The target is a DUF1488 family protein from Rhodospirillales.

Target sequence: MSLQFLGETGVYLPQKDAIRITALTVGAHIGCLATRSALSAIGCSRDDPPRKLVDRFEQNRLLFEIAAMIKYRRSTNPNVSMLLISDEDLKTLEPTPRETTATLPASGAAPRKARRRPAHLR

Starting binder sequence: SAEEELEELIRVVRRFAANLGRLRAATMRASGDEEERERIRESIRRLVRAMRAYVREFMEERARQ

Computed backbone of the complex, before any changes:
Amino acid sequence: MSLQFLGETGVYLPQKDAIRITALTVGAHIGCLATRSALSAIGCSRDDPPRKLVDRFEQNRLLFEIAAMIKYRRSTNPNVSMLLISDEDLKTLEPTPRETTATLPASGAAPRKARRRPAHLR
Amino acid sequence: SAEEELEELIRVVRRFAANLGRLRAATMRASGDEEERERIRESIRRLVRAMRAYVREFMEERARQ
């Protein structure tokens, strides 16, 4: 399943408080909405007028498109017609180390196996 | 199909390269505005991480096939 984005400038929708772009898949249109929470996560302020929201969205457009593509790939529902991209969806793009972070400080002070867990955040 | 997935990956990589170029140019135009330059650097970092996540998702799907 693949999405192809049309590339049109994102449109602010006041009733949803989100920016919409459109993607195509197998003859169908899918609306992709960057929600207020996602816009806040990329640095928009709650007082920003719609024009500024659109400008910041376009500065980060591919980030949102990638988030939508990943969300779409994980969906098994062939009837999806709309994808909401929230701050949680943007967080899923972050690496999630299971152990310590990326610091490799003075070693595994912990005995035994601590040195085996690479911590690679940042 | 595998061909359709590869075409998507190629499109994403091309978009990624173009977007990096656009963001770097925007950084140069923001000379003298360190706050805006830092916002653009954050956008670049987010985009790089997103690209890594996309490739990981792509490879994990193919490994399940």
């Amino acid at each position: 399943m693949s999405l192809q984005f049309l590339g049109e400038t994102g449109v602010y929708l006041p009733q949803k408080d989100a920016i919409r772009i459109t993607a195509l898949t197998v003859g169908a249109h899918i609306g992709c909405l960057a929600t207020r929470s996602a816009l806040s996560a990329i640095g928009c302020s709650r007082d920003d007028p719609p024009r500024k929201l659109v400008d910041r969205f376009e500065q980060n457009r591919l980030l949102f498109e990638i988030a939508a593509m990943i969300k779409y790939r994980r969906s098994t529902n062939p009837n999806v017609s709309m994808l909401l991209i929230s701050d949680e969806d943007l967080k899923t793009l972050e690496p999630t180390p299971r152990e310590t972070t990326a610091t490799l400080p003075a070693s595994g002070a912990a005995p035994r196996k601590a040195r085996r867990r690479p911590a690679h955040l940042r | 199909s595998a061909e359709e997935e590869l075409e998507e990956l190629i499109r994403v990589v091309r978009r990624f390269a173009a977007n990096l170029g656009r963001l770097r140019a925007a950084t140069m135009r923001a000379s003298g505005d360190e706050e805006e330059r830092e916002r653009i650097r954050e956008s670049i970092r987010r985009l790089v991480r997103a690209m890594r996540a996309y490739v990981r998702e792509f490879m994990e799907e193919r490994a399940r096939q």

All structures, gains, losses and neutral results described here are computed estimates, not measurements.

The first trial, Glu8→Asp/Arg15→Met, leaves predicted binding about the same. Both edits lie on the binder's first helix. Glu8 forms a salt bridge with target Arg73, which the shorter aspartate gives up while gaining a hydrogen bond to target Ser2. Met15 keeps the arginine's contact with target Leu62 and removes a positive charge from beside target Arg61, but it cannot keep the salt bridge to target Glu65. These trades, along with two new hydrogen bonds elsewhere, may roughly cancel. The starting design remains the incumbent, the best design so far, on which the next edits are made.

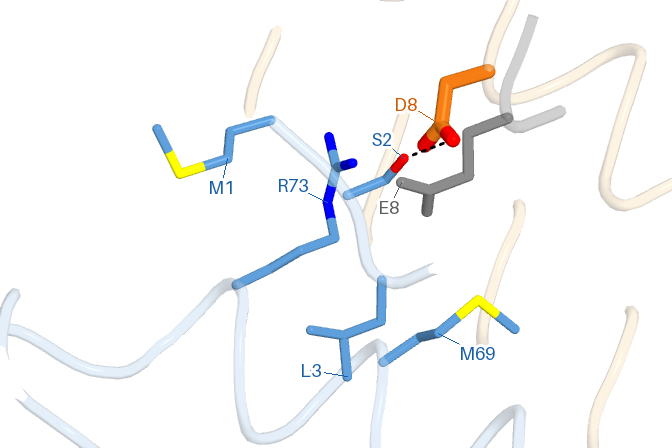
Binder edit Glu8→Asp is shown with the old side chain in gray, the new one in orange, and target residues including Ser2, Met69 and Arg73 in blue. Here and below, any dashes link polar atoms that lie close in one sampled model; the text counts only contacts that most of the models share.

Trial 2, Val12→Thr/Met51→Asn, is predicted to bind worse. Binder Val12 rests against target Met69, whereas threonine, similar in shape but carrying a hydroxyl, only grazes it. On the second helix, binder position 51 is at the fringe of target Ile66 with either side chain. Both edits bring polar groups close to a hydrophobic surface, where shedding water may go unrewarded, though their effects cannot be separated. Neither is kept.

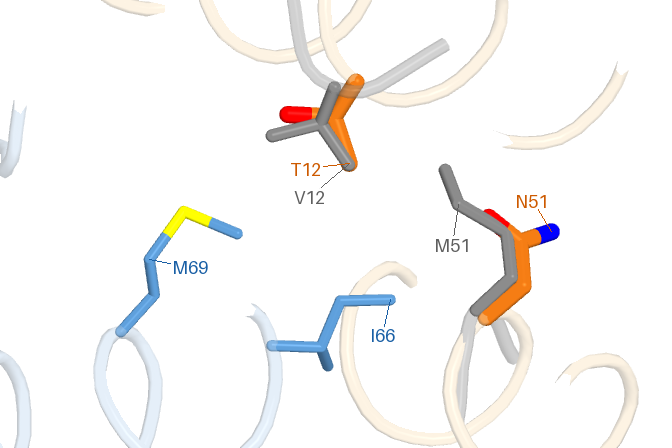
Binder edits Val12→Thr/Met51→Asn are shown with target Ile66 and Met69.

In trial 3, Arg15→Tyr/Asn19→Glu brings a large predicted loss. Both binder positions still lie against target Leu62, and Tyr15 packs with target Glu65, but a hydrogen bond replaces the salt bridge there. Together the edits remove a positive charge and add a negative one, which plausibly makes this stretch of helix a poorer neighbor for that glutamate. Farther away, binder Glu36 also loses its salt bridge to target Arg56. The incumbent stands.

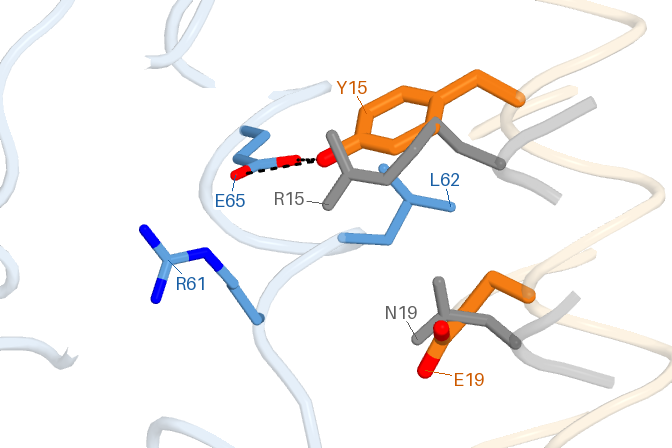
Binder edits Arg15→Tyr/Asn19→Glu appear beside target Arg61, Leu62 and Glu65.

Trial 4, Phe16→Asn/Ala53→Ser, is far inferior by the score. In the incumbent, binder Phe16 brushes target Leu62 and binder Ala53 sits against target Leu93. The edited binder cannot be placed reliably on the target, so there are no new contacts to interpret. One possibility is that the phenylalanine supports the binder's own fold, and another is that serine suits the leucine surface poorly. Both edits are dropped.

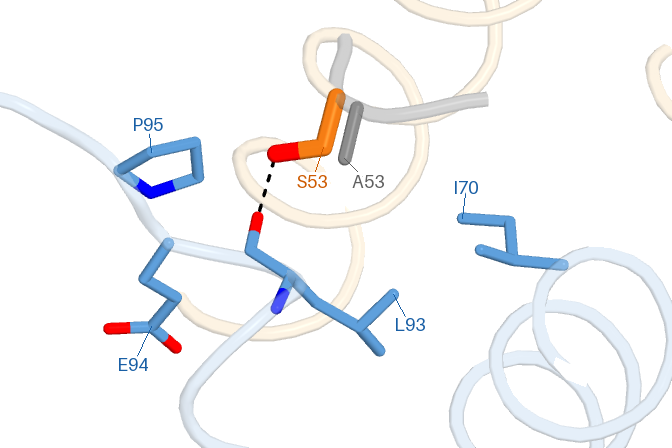
Binder edit Ala53→Ser is shown with target Ile70, Leu93, Glu94 and Pro95.

Trial 5, Asn19→Ser/Glu57→Met, is predicted to bind better. On the binder's second helix, Glu57 lies against target Ile70 and pairs with target Arg74. Methionine surrenders that salt bridge but packs against both Ile70 and Arg73 of the target. A flexible nonpolar chain may suit this spot, since an arginine offers a hydrocarbon stem as well as a charged tip. Meanwhile, the smaller Ser19 eases away from target Leu62, and binder Leu23 gains contact with target Gln59. The credit belongs to the pair, and both edits enter the new incumbent.

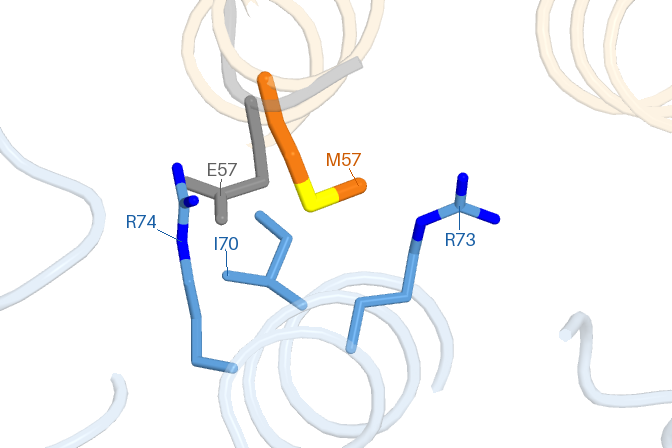
Binder edit Glu57→Met is shown with target Ile70, Arg73 and Arg74.

With Arg49→Lys/Glu60→Pro, trial 6 comes out about level by the score. Binder Arg49 packs and forms a salt bridge with target Glu94, while lysine only skims that loop. Pro60 loses the glutamate's faint contact with target Arg74. Nearby, target Arg73 exchanges its salt bridge with binder Glu61 for packing with binder Phe58. Proline usually disrupts a helix, so its tolerance here may reflect how close it is to the chain's end. The incumbent is unchanged.

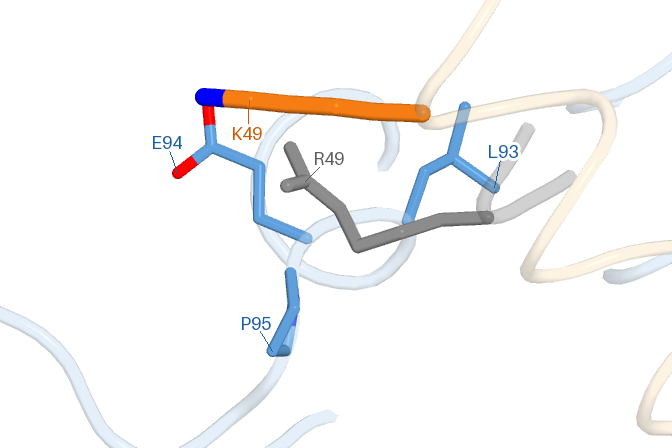
Binder edit Arg49→Lys appears with target Leu93, Glu94 and Pro95.

Trial 7, Phe16→Pro/Ala53→Ile, is predicted to bind far worse. Ile53 keeps the alanine's contact with target Leu93 and also reaches target Ile70, but the binder shifts, Pro16 makes no lasting contact, and binder Arg15 stops packing against target Leu62. This proline falls well inside the first helix, where its missing backbone hydrogen bond could distort the binding face. Extra bulk at position 53 could also contribute to the shift. Neither edit is retained.

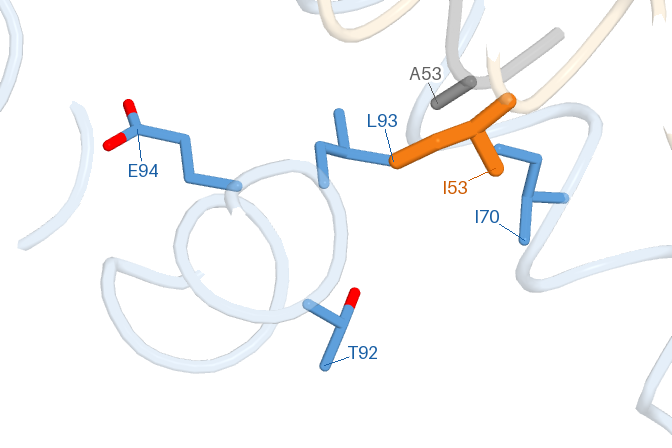
Binder edit Ala53→Ile is shown among target Ile70, Thr92, Leu93 and Glu94.

For trial 8, Glu36→Asn/Met57→Leu, the result is a large predicted loss. Neutral Asn36 cannot replace the salt bridge to target Arg56 and finds no stable partner, and binder Leu23 comes away from target Gln59. Leu57 meets the same target residues as methionine, Ile70 and Arg73. The broken charge pair is thus the more visible explanation, although a branched leucine could fit less well against the same neighbors. The incumbent keeps Glu36 and Met57.

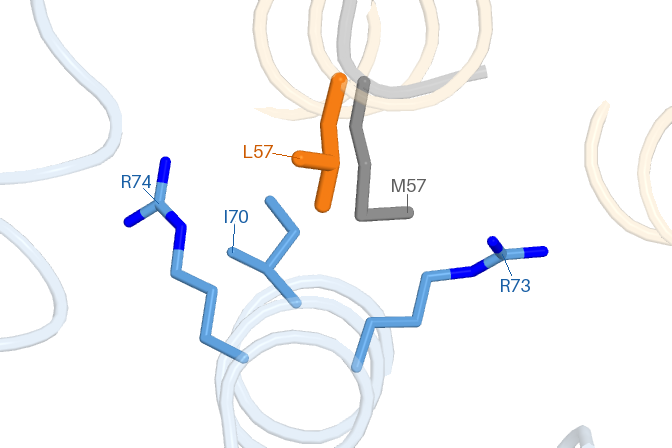
Binder edit Met57→Leu is shown with target Ile70, Arg73 and Arg74.

Trial 9, Glu38→Arg/Arg39→Ala, makes no appreciable difference to predicted binding. Binder position 38 has no consistent contact with the target before or after. Ala39 removes a positive charge from beside target Arg56, while binder Glu36 gains a hydrogen bond to target Gln59 and binder Arg46 gains packing with target Ile42. These changes look favorable, so the contacts do not explain the flat result. The pair is not carried forward.

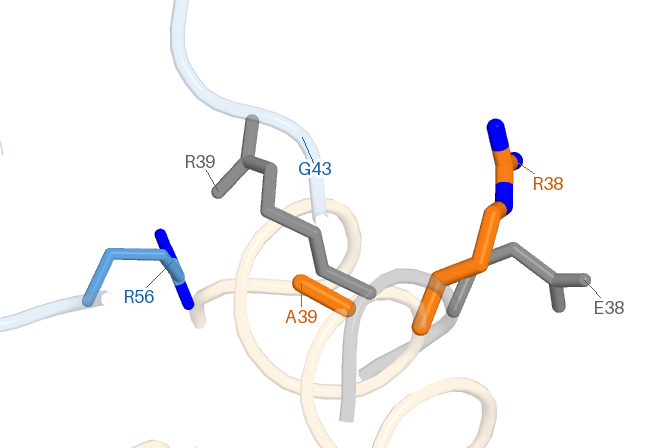
Binder edits Glu38→Arg/Arg39→Ala appear with target Gly43 and Arg56.

In trial 10, Glu5→Phe/Ala53→Met is inferior by the score. Binder position 5 has no settled target partner as either residue, so the phenylalanine may simply leave a hydrophobic ring exposed. Met53 extends beyond target Leu93 to Ile70 and Thr92, and binder Ala50 also comes against Leu93. Touching more residues does not guarantee a better fit, and the contacts alone do not account for this loss. The incumbent stays.

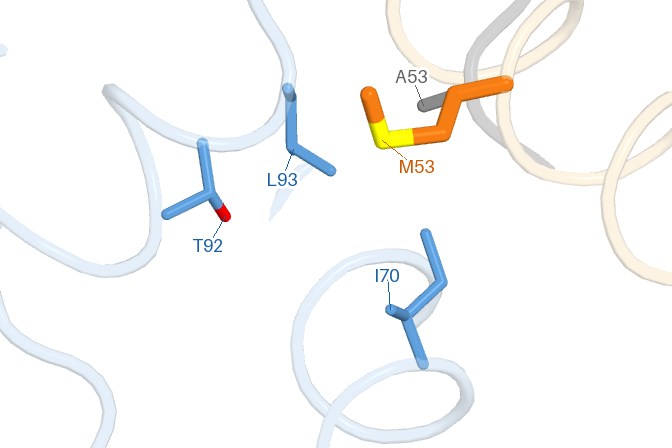
Binder edit Ala53→Met is shown with target Ile70, Thr92 and Leu93.

Trial 11, Glu36→Met/Glu60→Arg, gives a predicted loss. Neither new side chain holds a contact with the target. The salt bridge from binder position 36 to target Arg56 disappears, along with the contact between binder Leu23 and target Gln59, just as in trial 8. A polar and a nonpolar replacement have now both accompanied losses, suggesting that the negative charge of Glu36 matters. Still, the charge reversal at position 60, near target Arg74, may share the blame. Both edits are discarded.

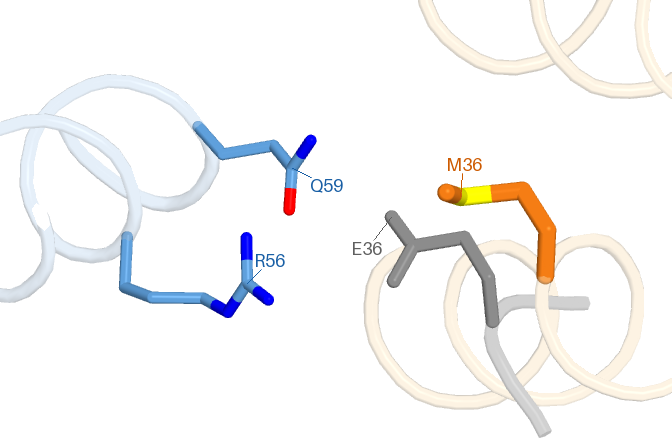
Binder edit Glu36→Met appears beside target Arg56 and Gln59.

Trial 12, Arg39→Ala/Arg46→Leu, yields a predicted gain. Ala39 again removes the like charge near target Arg56. Leu46 gives up the arginine's hydrogen bond to the backbone of target Ala41 but stays against target Leu63, where binder Leu47 now joins it. A cluster of leucines may cover this surface more favorably than a charged side chain does, even though binder Arg49 loses its salt bridge to target Glu94. Ala39 was part of a neutral pair in trial 9, which hints at a role for Leu46 without isolating it. Both edits join Ser19 and Met57 in the incumbent.

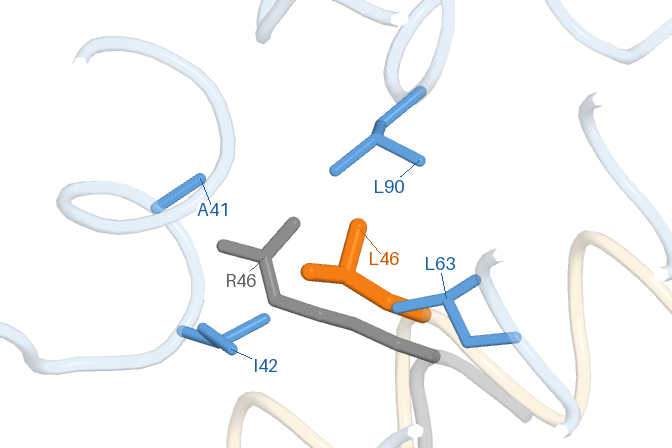
Binder edit Arg46→Leu is shown with target Ala41, Ile42, Leu63 and Leu90.

With Arg52→Ala/Ala53→Gln, trial 13 is predicted to bind much worse. In the incumbent, binder Arg52 lightly touches target Glu94, and binder Ala53 nestles against target Leu93 and Glu94. After the edits the binder adopts a different pose, with Ala52 against target Leu62 and Gln53 lacking a stable partner. The new contact is therefore a sign of rearrangement, and it does not reveal which edit unsettles the original fit. Neither is adopted.

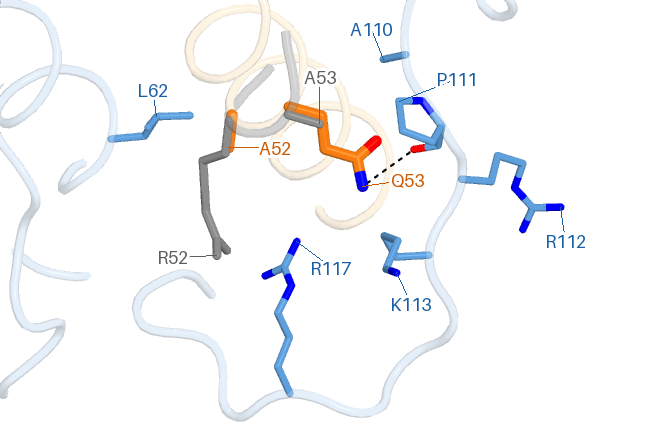
Binder edits Arg52→Ala/Ala53→Gln are shown with the old binder laid onto the new pose, near target residues including Leu62, Pro111 and Arg112.

Trial 14, Arg49→Leu/Ala53→Gln, roughly ties with the incumbent by the score. Binder Arg49 has only glancing contacts with the target loop, whereas leucine lies against its Leu93, Glu94 and Pro95. Gln53 now meets target Ile70 and hydrogen-bonds to the backbone of target Thr92, and binder Arg45 picks up a salt bridge to target Glu94. The same glutamine that accompanies a large loss in trial 13 is accommodated here, so its effect appears to depend on its neighbors. With no gain, the incumbent remains.

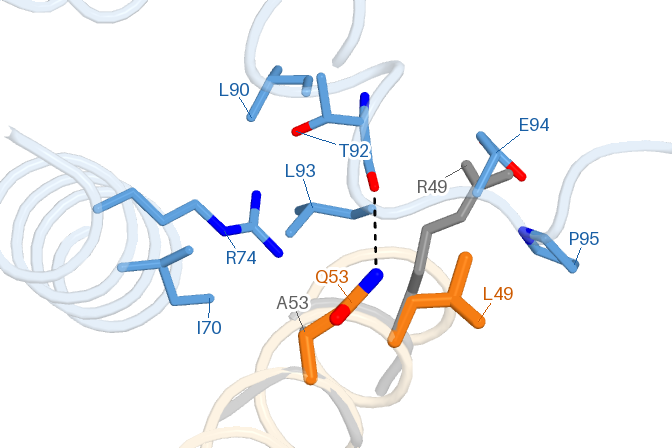
Binder edits Arg49→Leu/Ala53→Gln appear with target residues including Ile70, Thr92, Leu93, Glu94 and Pro95.

In trial 15, Glu8→Asp/Val12→Ile is predicted to bind about equally well. In this incumbent, binder Glu8 only brushes the target's N-terminus, and aspartate does likewise. Binder Val12 now rests on target Ile66, while isoleucine rests on target Met69. Both edits preserve side-chain character, and swapping one hydrophobic contact for another plausibly changes little. They are not kept.

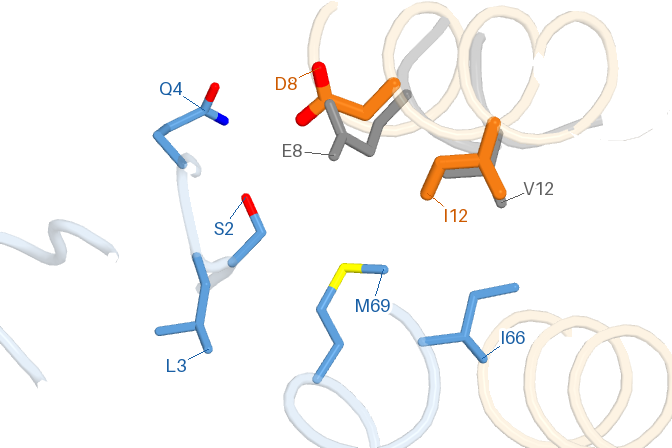
Binder edits Glu8→Asp/Val12→Ile are shown with target Ser2, Leu3, Gln4, Ile66 and Met69.

Trial 16, Ile40→Leu/Arg49→Leu, produces a large predicted loss. Beforehand, binder Ile40 grazes target Arg56 and Gln59, and binder Arg49 grazes target Leu90, Lys91 and Glu94. Afterward the binder sits in a different pose, and neither leucine maintains a target contact. Leu49 is tolerated in trial 14, which casts some suspicion on the altered branching at position 40, but there it has Gln53 as a partner. Such light contacts do not explain so large a change, and the edits are dropped.

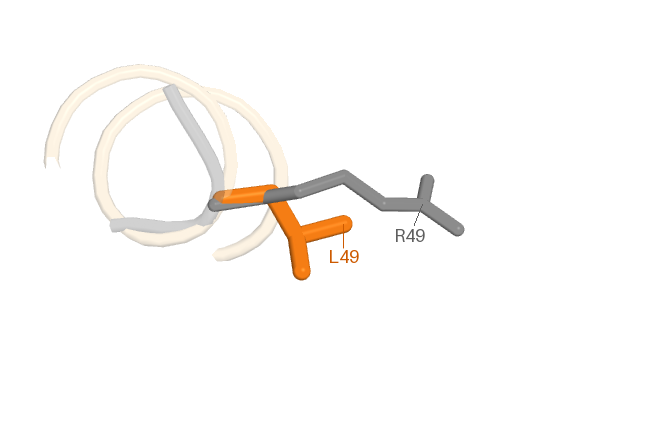
Binder edit Arg49→Leu is shown with the old binder laid onto the new pose and no target residue close enough to be drawn.

The best design overall is that of trial 12. It carries Asn19→Ser/Arg39→Ala/Arg46→Leu/Glu57→Met, is predicted to bind better than the starting design, and has a confidently modelled interface.

Final binder sequence: SAEEELEELIRVVRRFAASLGRLRAATMRASGDEEEREAIRESIRLLVRAMRAYVRMFMEERARQ

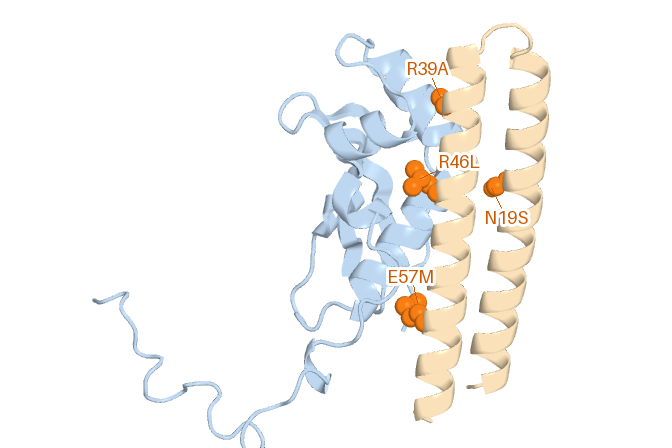
The whole final complex is shown with the target in pale blue, the binder in pale orange, and the side chains that differ from the start as orange spheres.

Against this target, the predictions favor a largely nonpolar face laid along the helix that bears target Leu62, Leu63, Ile66, Met69 and Ile70. The binder supplies it with leucines at 46 and 47, a small alanine at 50, aromatic Tyr54 and flexible Met57. Its first helix adds a branched hydrophobic residue at 12, either valine or isoleucine, a small serine at 19 against target Leu62, and Leu23 against target Gln59. Around that face, the predictions favor matched polar partners: an acid at binder position 36 for target Arg56, binder Arg15 for target Glu65, binder Ser43 for target Asn60, and binder Glu61 for target Arg73. The acid at 36 has the strongest support, since the bridges from 15 and 61 are each lost in a neutral trial.

The predictions also favor leaving binder position 39 small and uncharged beside target Arg56, and alanine is the safest choice at 53, although glutamine fits alongside Leu49. They argue against polar replacements at binder positions 12, 16 and 51, proline within the first helix, added negative charge near target Glu65, and removal of Glu36. They also advise caution with lightly contacting binder residues such as Phe16, Ile40 and Arg52. Each of these preferences is inferred from paired edits, so it is most dependable in the sequence context where it appears.